User: The target is a bacterial DUF3173 domain-containing protein: MITISKNEIMIQTGYTHSIASRIIREAKQYMVNEGYNFYANKRLNRVPVEVVNQMLGIELKGSEYIGNIPPER

The starting nanobody, numbered sequentially along its chain, is: EVQLVESGGGLVQPGGSLTLSCAASGFTLSDLSVAWYRQAPGKKRELVAYISYSGDTFYMKSVKGRFTISRDNAKNSVYLQMNSLRAEDTAVYYCAADHDEDTYIYWGQGTLVTVSS

Predicted complex (target, then binder):
Amino acid sequence: MITISKNEIMIQTGYTHSIASRIIREAKQYMVNEGYNFYANKRLNRVPVEVVNQMLGIELKGSEYIGNIPPER
Amino acid sequence: EVQLVESGGGLVQPGGSLTLSCAASGFTLSDLSVAWYRQAPGKKRELVAYISYSGDTFYMKSVKGRFTISRDNAKNSVYLQMNSLRAEDTAVYYCAADHDEDTYIYWGQGTLVTVSS
């Protein structure tokens, strides 16, 4: 799964930390609303890149997710 | 003691090259994402280059194609190869490491790069 972090948003867009944080938070809420309770974790700083790209109407690059916490339910 | 130490800065002519190093001690970089930031006098610090723990690389627009970030986990280090340097690249360069699943960041003390004829 390809995911995107706050830093990866910032460097590609030039958005501020505050804006990038909001984007991550909103993408997590979208995933929770779609039934993926994994994204309710406040410490999770990565979301599916496709969700962010759909929210923003742009095509950002993400990274392969290889963490200990599964990205899906 | 936990620390990041930058090295490799110096004075270089426009069009020249430098390699910056960021070495970690007291913790392992291989499971962390690492960023290079820079700050010129009177300017806000900006994110220049980033390598994720999975090895994916990202660059700000003005350095893309000129700068390359890389990781050597055996040496617990990250490097920034800077080519085709311009006067506007003059800044103090900092490396920073974070865990994408945590909210903390380790920072180095910086290394000065001066691009001047």

Every structure and outcome here is a prediction, with no binding measurements behind it.

What do the binder mutations Thr57→Ala, Phe58→Ala and Asp98→Gly do in the first trial?

Expert: The calculation disfavors them. In the parent, CDR2's Thr57 makes a backbone hydrogen bond to target Lys61, while Phe58 rests against target Glu8, Ile11, Gln12 and Lys61. CDR3's Asp98 hydrogen-bonds to target Asn7. The variant has no reliable pose, plausibly because the trimmed side chains surrender packing and polar contact.

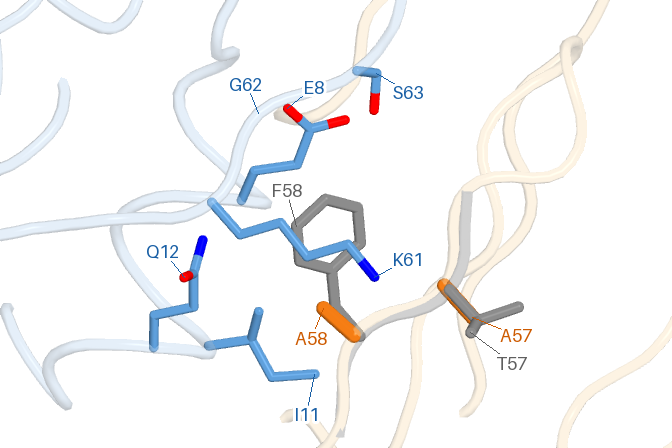
Phe58→Ala and Thr57→Ala overlaid on the parent's pose near target Ile11 and Lys61, with old side chains gray, new ones orange and target residues blue. Here and below, any dashes link polar atoms that lie close in one sampled model; a bond that most other predictions lack is treated as absent in the text.

User: What about Asp56→Tyr, Phe58→Gln and Asp100→Gln?

Expert: This set is disfavored and cannot be placed confidently. The parent's Asp56 touches target Ser63 and hydrogen-bonds to the Glu64 backbone. CDR3's Asp100 makes a backbone hydrogen bond to target Asn45 and a salt bridge with Arg46. Both charges disappear along with the Phe58 ring, so the cause is unresolved.

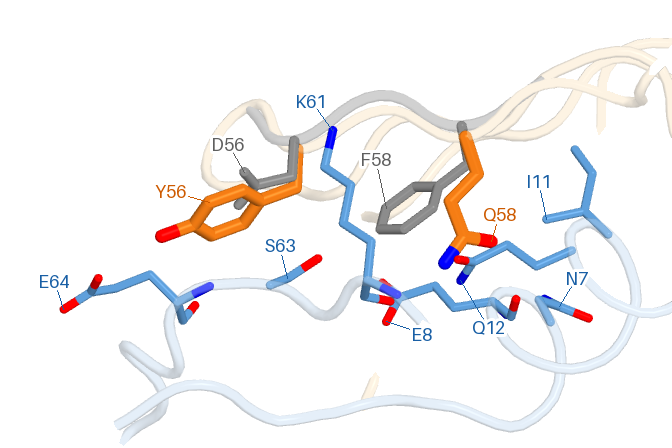
Phe58→Gln and Asp56→Tyr overlaid near target Ile11, Ser63 and Glu64.

User: And Tyr53→Arg with Phe58→Tyr?

Expert: The pair is disfavored, leaving the pose uncertain. CDR2's Tyr53 originally lies against target Ile66. Tyrosine at 58 keeps the ring but adds a hydroxyl that may be awkward to bury, although either mutation could be responsible.

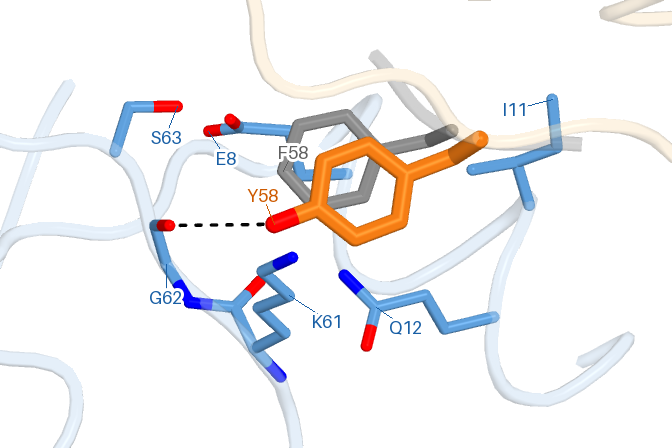
Phe58→Tyr beside target Glu8, Ile11, Gln12 and Lys61.

User: How do Tyr50→Phe, Asp56→Ala and Asp102→Ala fare?

Expert: They are disfavored by the calculation. In the parent, CDR2's Tyr50 sits against target Asn7 and Glu8, and CDR3's Asp102 grazes target Asn45. No dependable pose emerges, perhaps because polar groups are stripped from a largely polar interface.

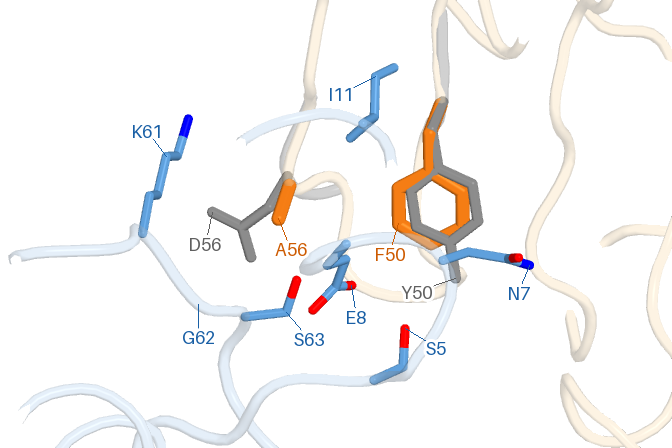
Tyr50→Phe and Asp56→Ala overlaid near target Asn7, Glu8 and Ser63.

User: What happens with Tyr53→Arg, Phe58→Ser and Glu101→Asp?

Expert: The calculation disfavors the combination and finds no convincing placement. CDR3's Glu101 only brushes target Arg43 and Asn45, so losing the well-packed Phe58 ring is a likelier cause, though it is not isolated here.

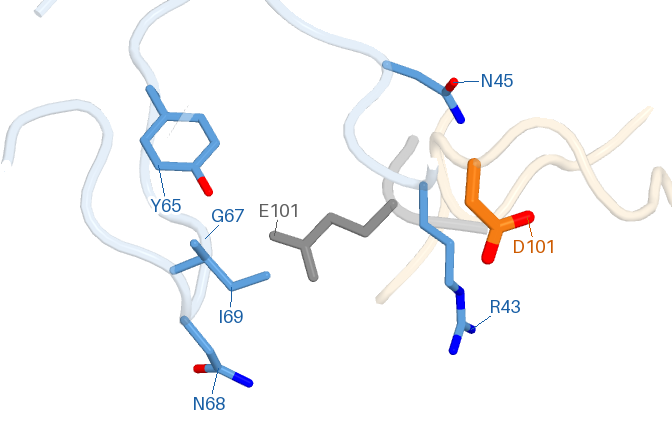
Glu101→Asp overlaid near target Arg43, Asn45 and Tyr65.

User: And Tyr50→Thr with Asp100→Gln?

Expert: This trial is disfavored, with no trustworthy pose. Threonine probably cannot cover target Asn7 and Glu8 as tyrosine does, and neutral glutamine cannot form the salt bridge with target Arg46.

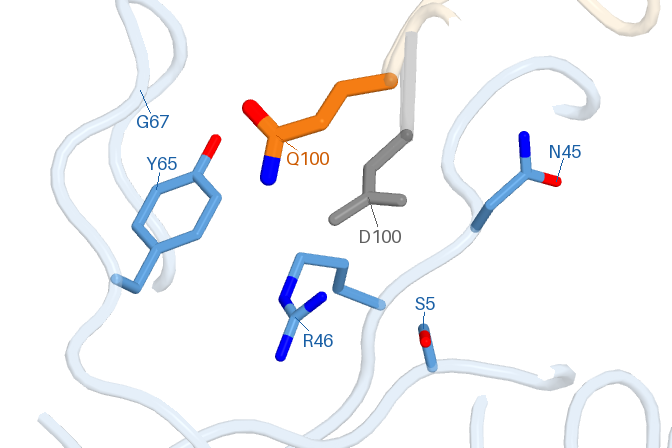
Asp100→Gln overlaid near target Asn45 and Arg46.

User: What does Tyr104→Phe do alone?

Expert: The calculation is essentially indifferent, so the parent stays. This CDR3 tyrosine has no persistent target contact, and phenylalanine merely grazes target Asn7, suggesting that the hydroxyl matters little.

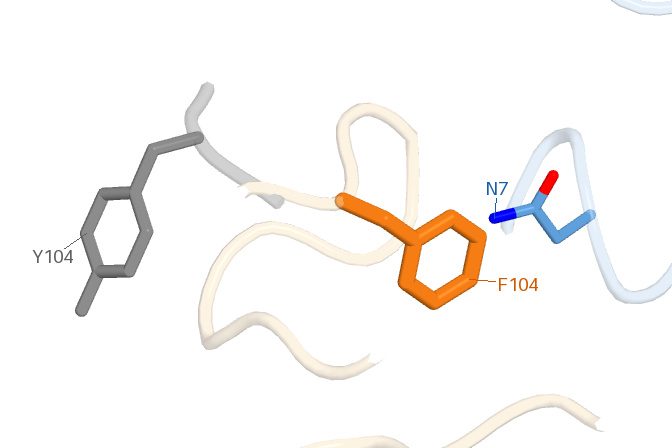
Tyr104→Phe near target Asn7, with the parent overlaid on the new pose.

User: And Phe58→Thr?

Expert: It is disfavored, and the binder loses its defined placement. This isolates position 58: a small, branched side chain apparently cannot replace the broad ring against target Glu8, Ile11, Gln12 and Lys61.

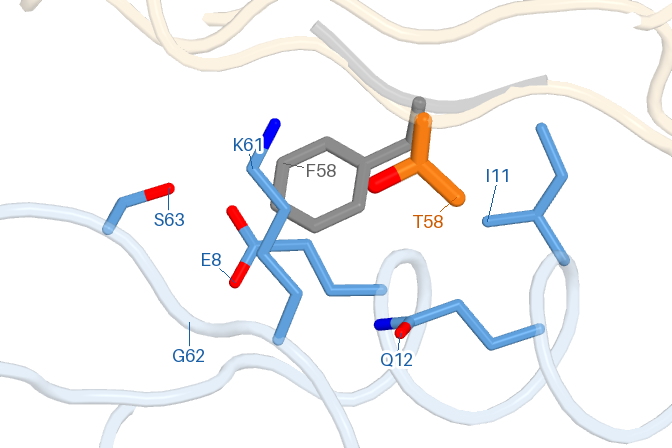
Phe58→Thr overlaid near target Glu8, Ile11, Gln12 and Lys61.

User: What about Asp56→Tyr by itself?

Expert: The calculation disfavors it. Aspartate fits against target Ser63 and bonds to the Glu64 backbone, whereas tyrosine yields no reliable pose. The ring may be too bulky beside this target loop.

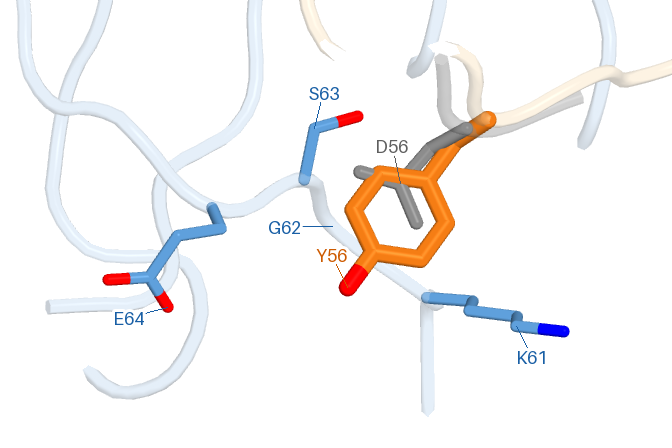
Asp56→Tyr beside target Ser63 and Glu64.

User: How about Tyr53→Arg, Glu101→Asp and Tyr104→Phe together?

Expert: This combination is favored by the calculation and becomes the parent. Arg53 keeps the packing against target Ile66 and adds a hydrogen bond to its backbone. Asp101 lightly touches target Arg43, Leu44 and Tyr65, Phe104 makes no lasting contact, and Asp56 loses its bond to target Glu64.

The new bond may explain the gain, but no mutation can take sole credit. The earlier setbacks involving Arg53 now point more toward the accompanying Phe58 replacements.

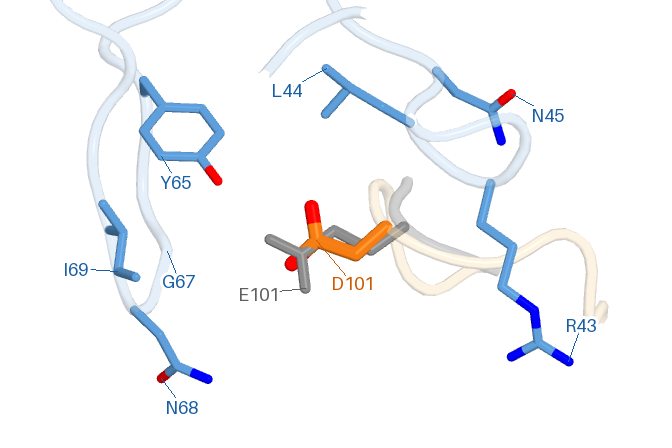
Glu101→Asp beside target Arg43, Leu44 and Tyr65.

User: On that parent, what does Thr57→Trp do?

Expert: It is strongly disfavored, and the pose becomes uncertain. Thr57 bonds to target Lys61 through its backbone, which tryptophan could also do in principle, so the large ring may instead disturb the local fit.

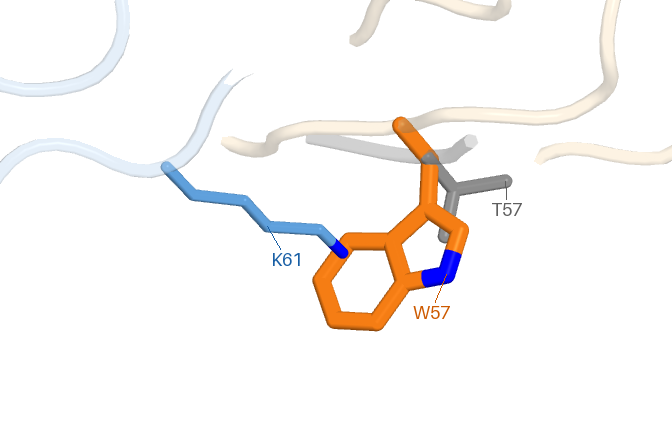
Thr57→Trp overlaid near target Lys61.

User: And Tyr50→Gln, Phe58→Ser and Tyr59→Phe?

Expert: The calculation heavily disfavors them and cannot settle on a pose. CDR2's Tyr59 only skims target Ile11. The likelier damage is removal of the rings at 50 and 58, which cover the target's helical residues Asn7, Glu8, Ile11 and Gln12.

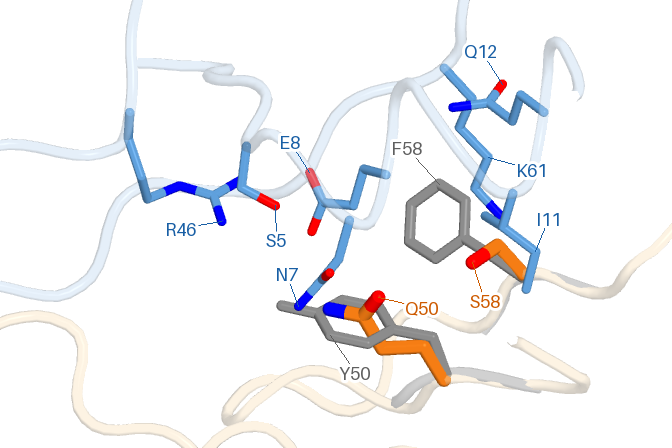
Phe58→Ser and Tyr50→Gln overlaid near target Asn7, Glu8 and Ile11.

User: What comes of Ser52→Leu?

Expert: Leucine is strongly disfavored, with no dependable placement. This CDR2 serine hydrogen-bonds to target Ser63. Leucine's side chain cannot, and it probably pushes nonpolar bulk into a polar spot.

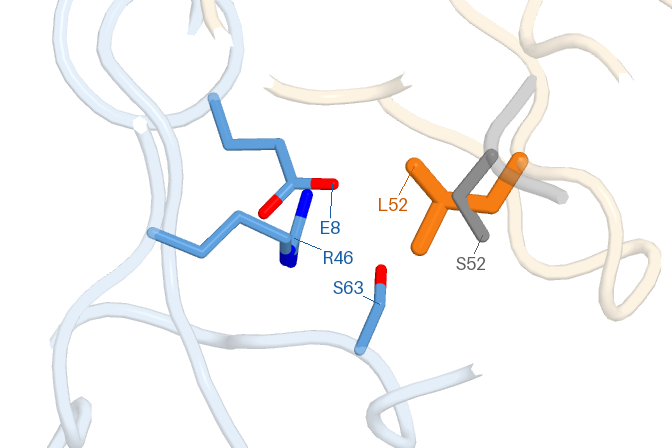
Ser52→Leu overlaid near target Glu8, Arg46 and Ser63.

User: What about Ser54→Thr, Phe58→Trp and Tyr59→Met?

Expert: They are disfavored by a wide margin. The parent's Ser54, in CDR2, nestles against target Glu64 and Ile66. Branching there or a larger ring at 58 might crowd the interface, but without a credible pose the cause stays open.

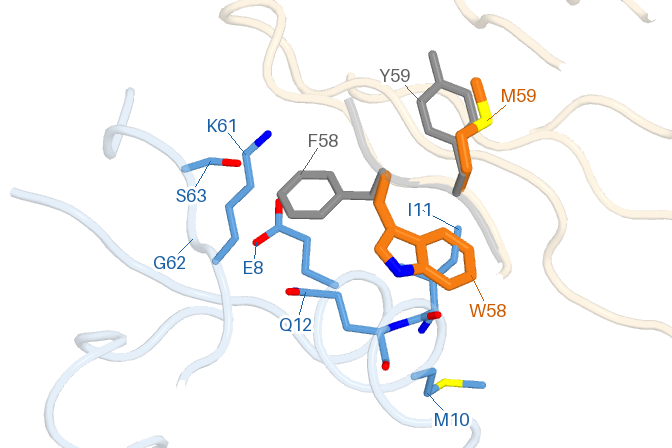
Phe58→Trp and Tyr59→Met overlaid near target Ile11, Gln12 and Lys61.

User: And Ser52→Asn?

Expert: The calculation favors it, and it is carried forward. Asn52 keeps the hydrogen bond to target Ser63 and adds one to Glu8. The pose shifts, with binder Asp56 now bonding to target Ser63 and binder Asp102 resting against target Lys6. Asparagine and leucine are similar in size, so their opposite outcomes suggest that hydrogen bonding is what matters here.

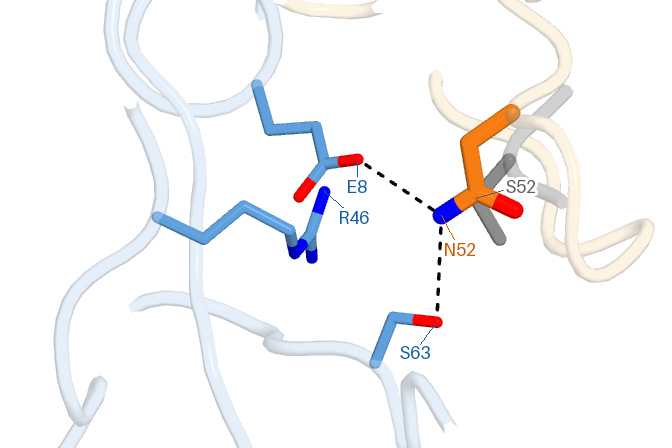
Ser52→Asn beside target Glu8, Arg46 and Ser63.

User: How does Asp100→Val fare?

Expert: Valine is disfavored. The backbone hydrogen bond to target Asn45 survives, and Asp100 no longer has its Arg46 salt bridge in this parent, so the contacts do not explain the result.

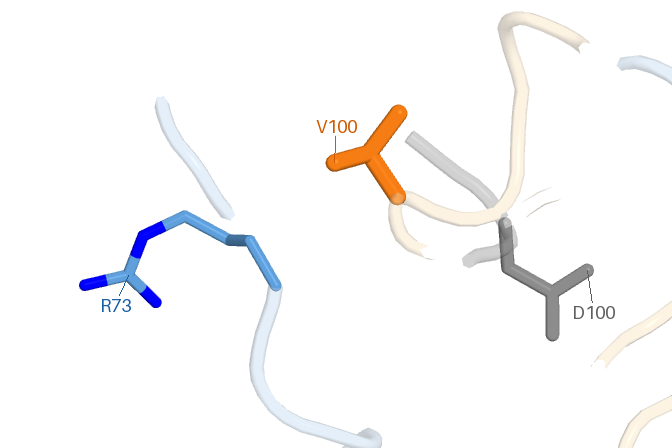
Asp100→Val near target Arg73, with the parent overlaid on the new pose.

User: What about Thr57→Ile with Phe58→Lys?

Expert: The calculation sharply disfavors this pair and gives no reliable pose. Lysine puts a positive charge where the ring meets target Ile11 and Lys61, while isoleucine might disturb the neighboring backbone bond. Their effects cannot be separated.

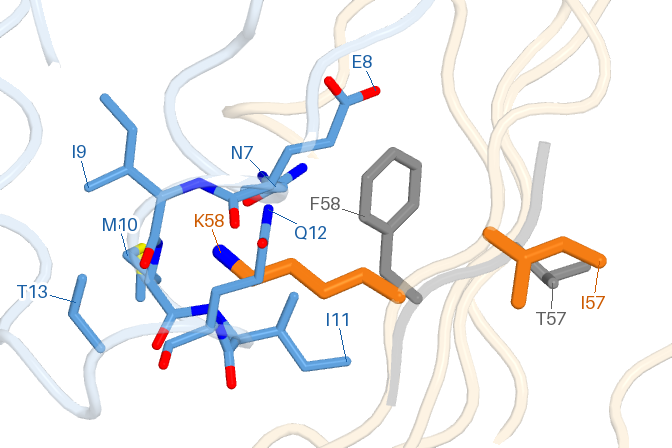
Phe58→Lys and Thr57→Ile overlaid near target Glu8, Ile11 and Gln12.

User: And Leu32→Tyr with Val34→Met?

Expert: The pair is favored and joins the parent. Neither CDR1 position contacts the target steadily, before or after. Elsewhere, binder Ser54 gains a hydrogen bond to target Ser63, binder Asp101 settles against target Ser5 and Arg46, and binder Asp102 loses its packing against target Lys6. The effect seems indirect, perhaps through repositioning of the neighboring loops.

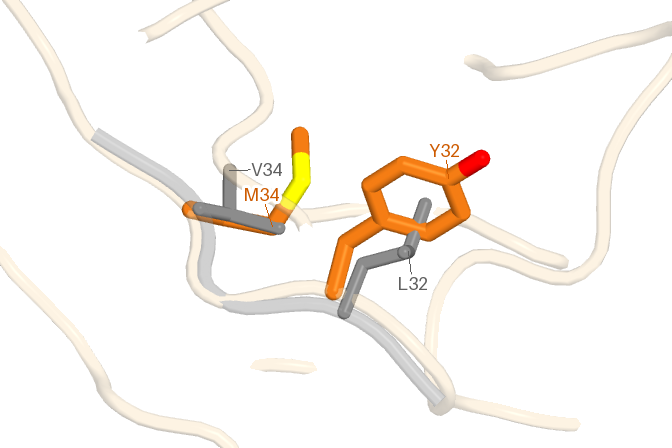
Leu32→Tyr and Val34→Met, with no target residue close enough to draw.

User: Which design is best overall, and what does this target want from a binder?

Expert: The calculation favors this design, by a large margin over the start: EVQLVESGGGLVQPGGSLTLSCAASGFTLSDYSMAWYRQAPGKKRELVAYINRSGDTFYMKSVKGRFTISRDNAKNSVYLQMNSLRAEDTAVYYCAADHDDDTFIYWGQGTLVTVSS

It carries Leu32→Tyr, Val34→Met, Ser52→Asn, Tyr53→Arg, Glu101→Asp and Tyr104→Phe, and its interface is predicted with moderate confidence.

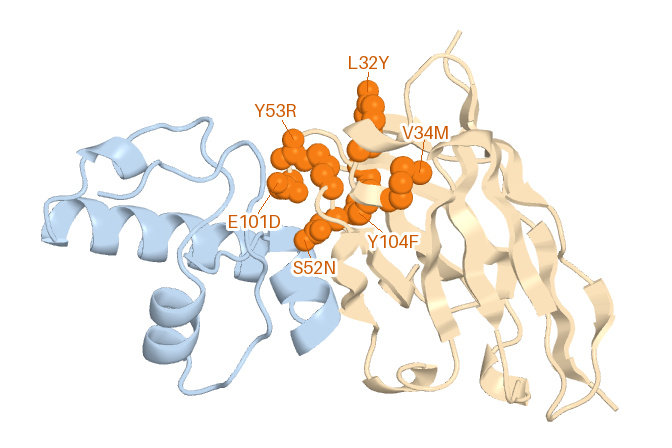
The final complex, with the target pale blue, the binder pale orange and side chains that differ from the start as orange spheres.

The predictions favor aromatic and nonpolar cover for the target's helical surface: Phe58 against Glu8, Ile11, Gln12 and nearby Lys61, Tyr50 against Asn7 and Glu8, Phe104 against Asn7, and framework Leu47 against Ile11.

Along the target's loop, they favor compact polar side chains. Binder Asn52, Ser54 and Asp56 all hydrogen-bond to target Ser63, with Asn52 also reaching Glu8, while Thr57's backbone holds target Lys61.

In CDR3 they favor aspartates. Asp98 bonds to target Asn7, Asp100's backbone bonds to target Asn45, and Asp101 and Asp102 form salt bridges with target Arg46 and Lys6, respectively.

The predictions argue against large rings at binder positions 56 and 57, leucine at 52 and valine at 100. Every variant replacing Tyr50 or Phe58 is also disfavored, although only Phe58 is tested alone.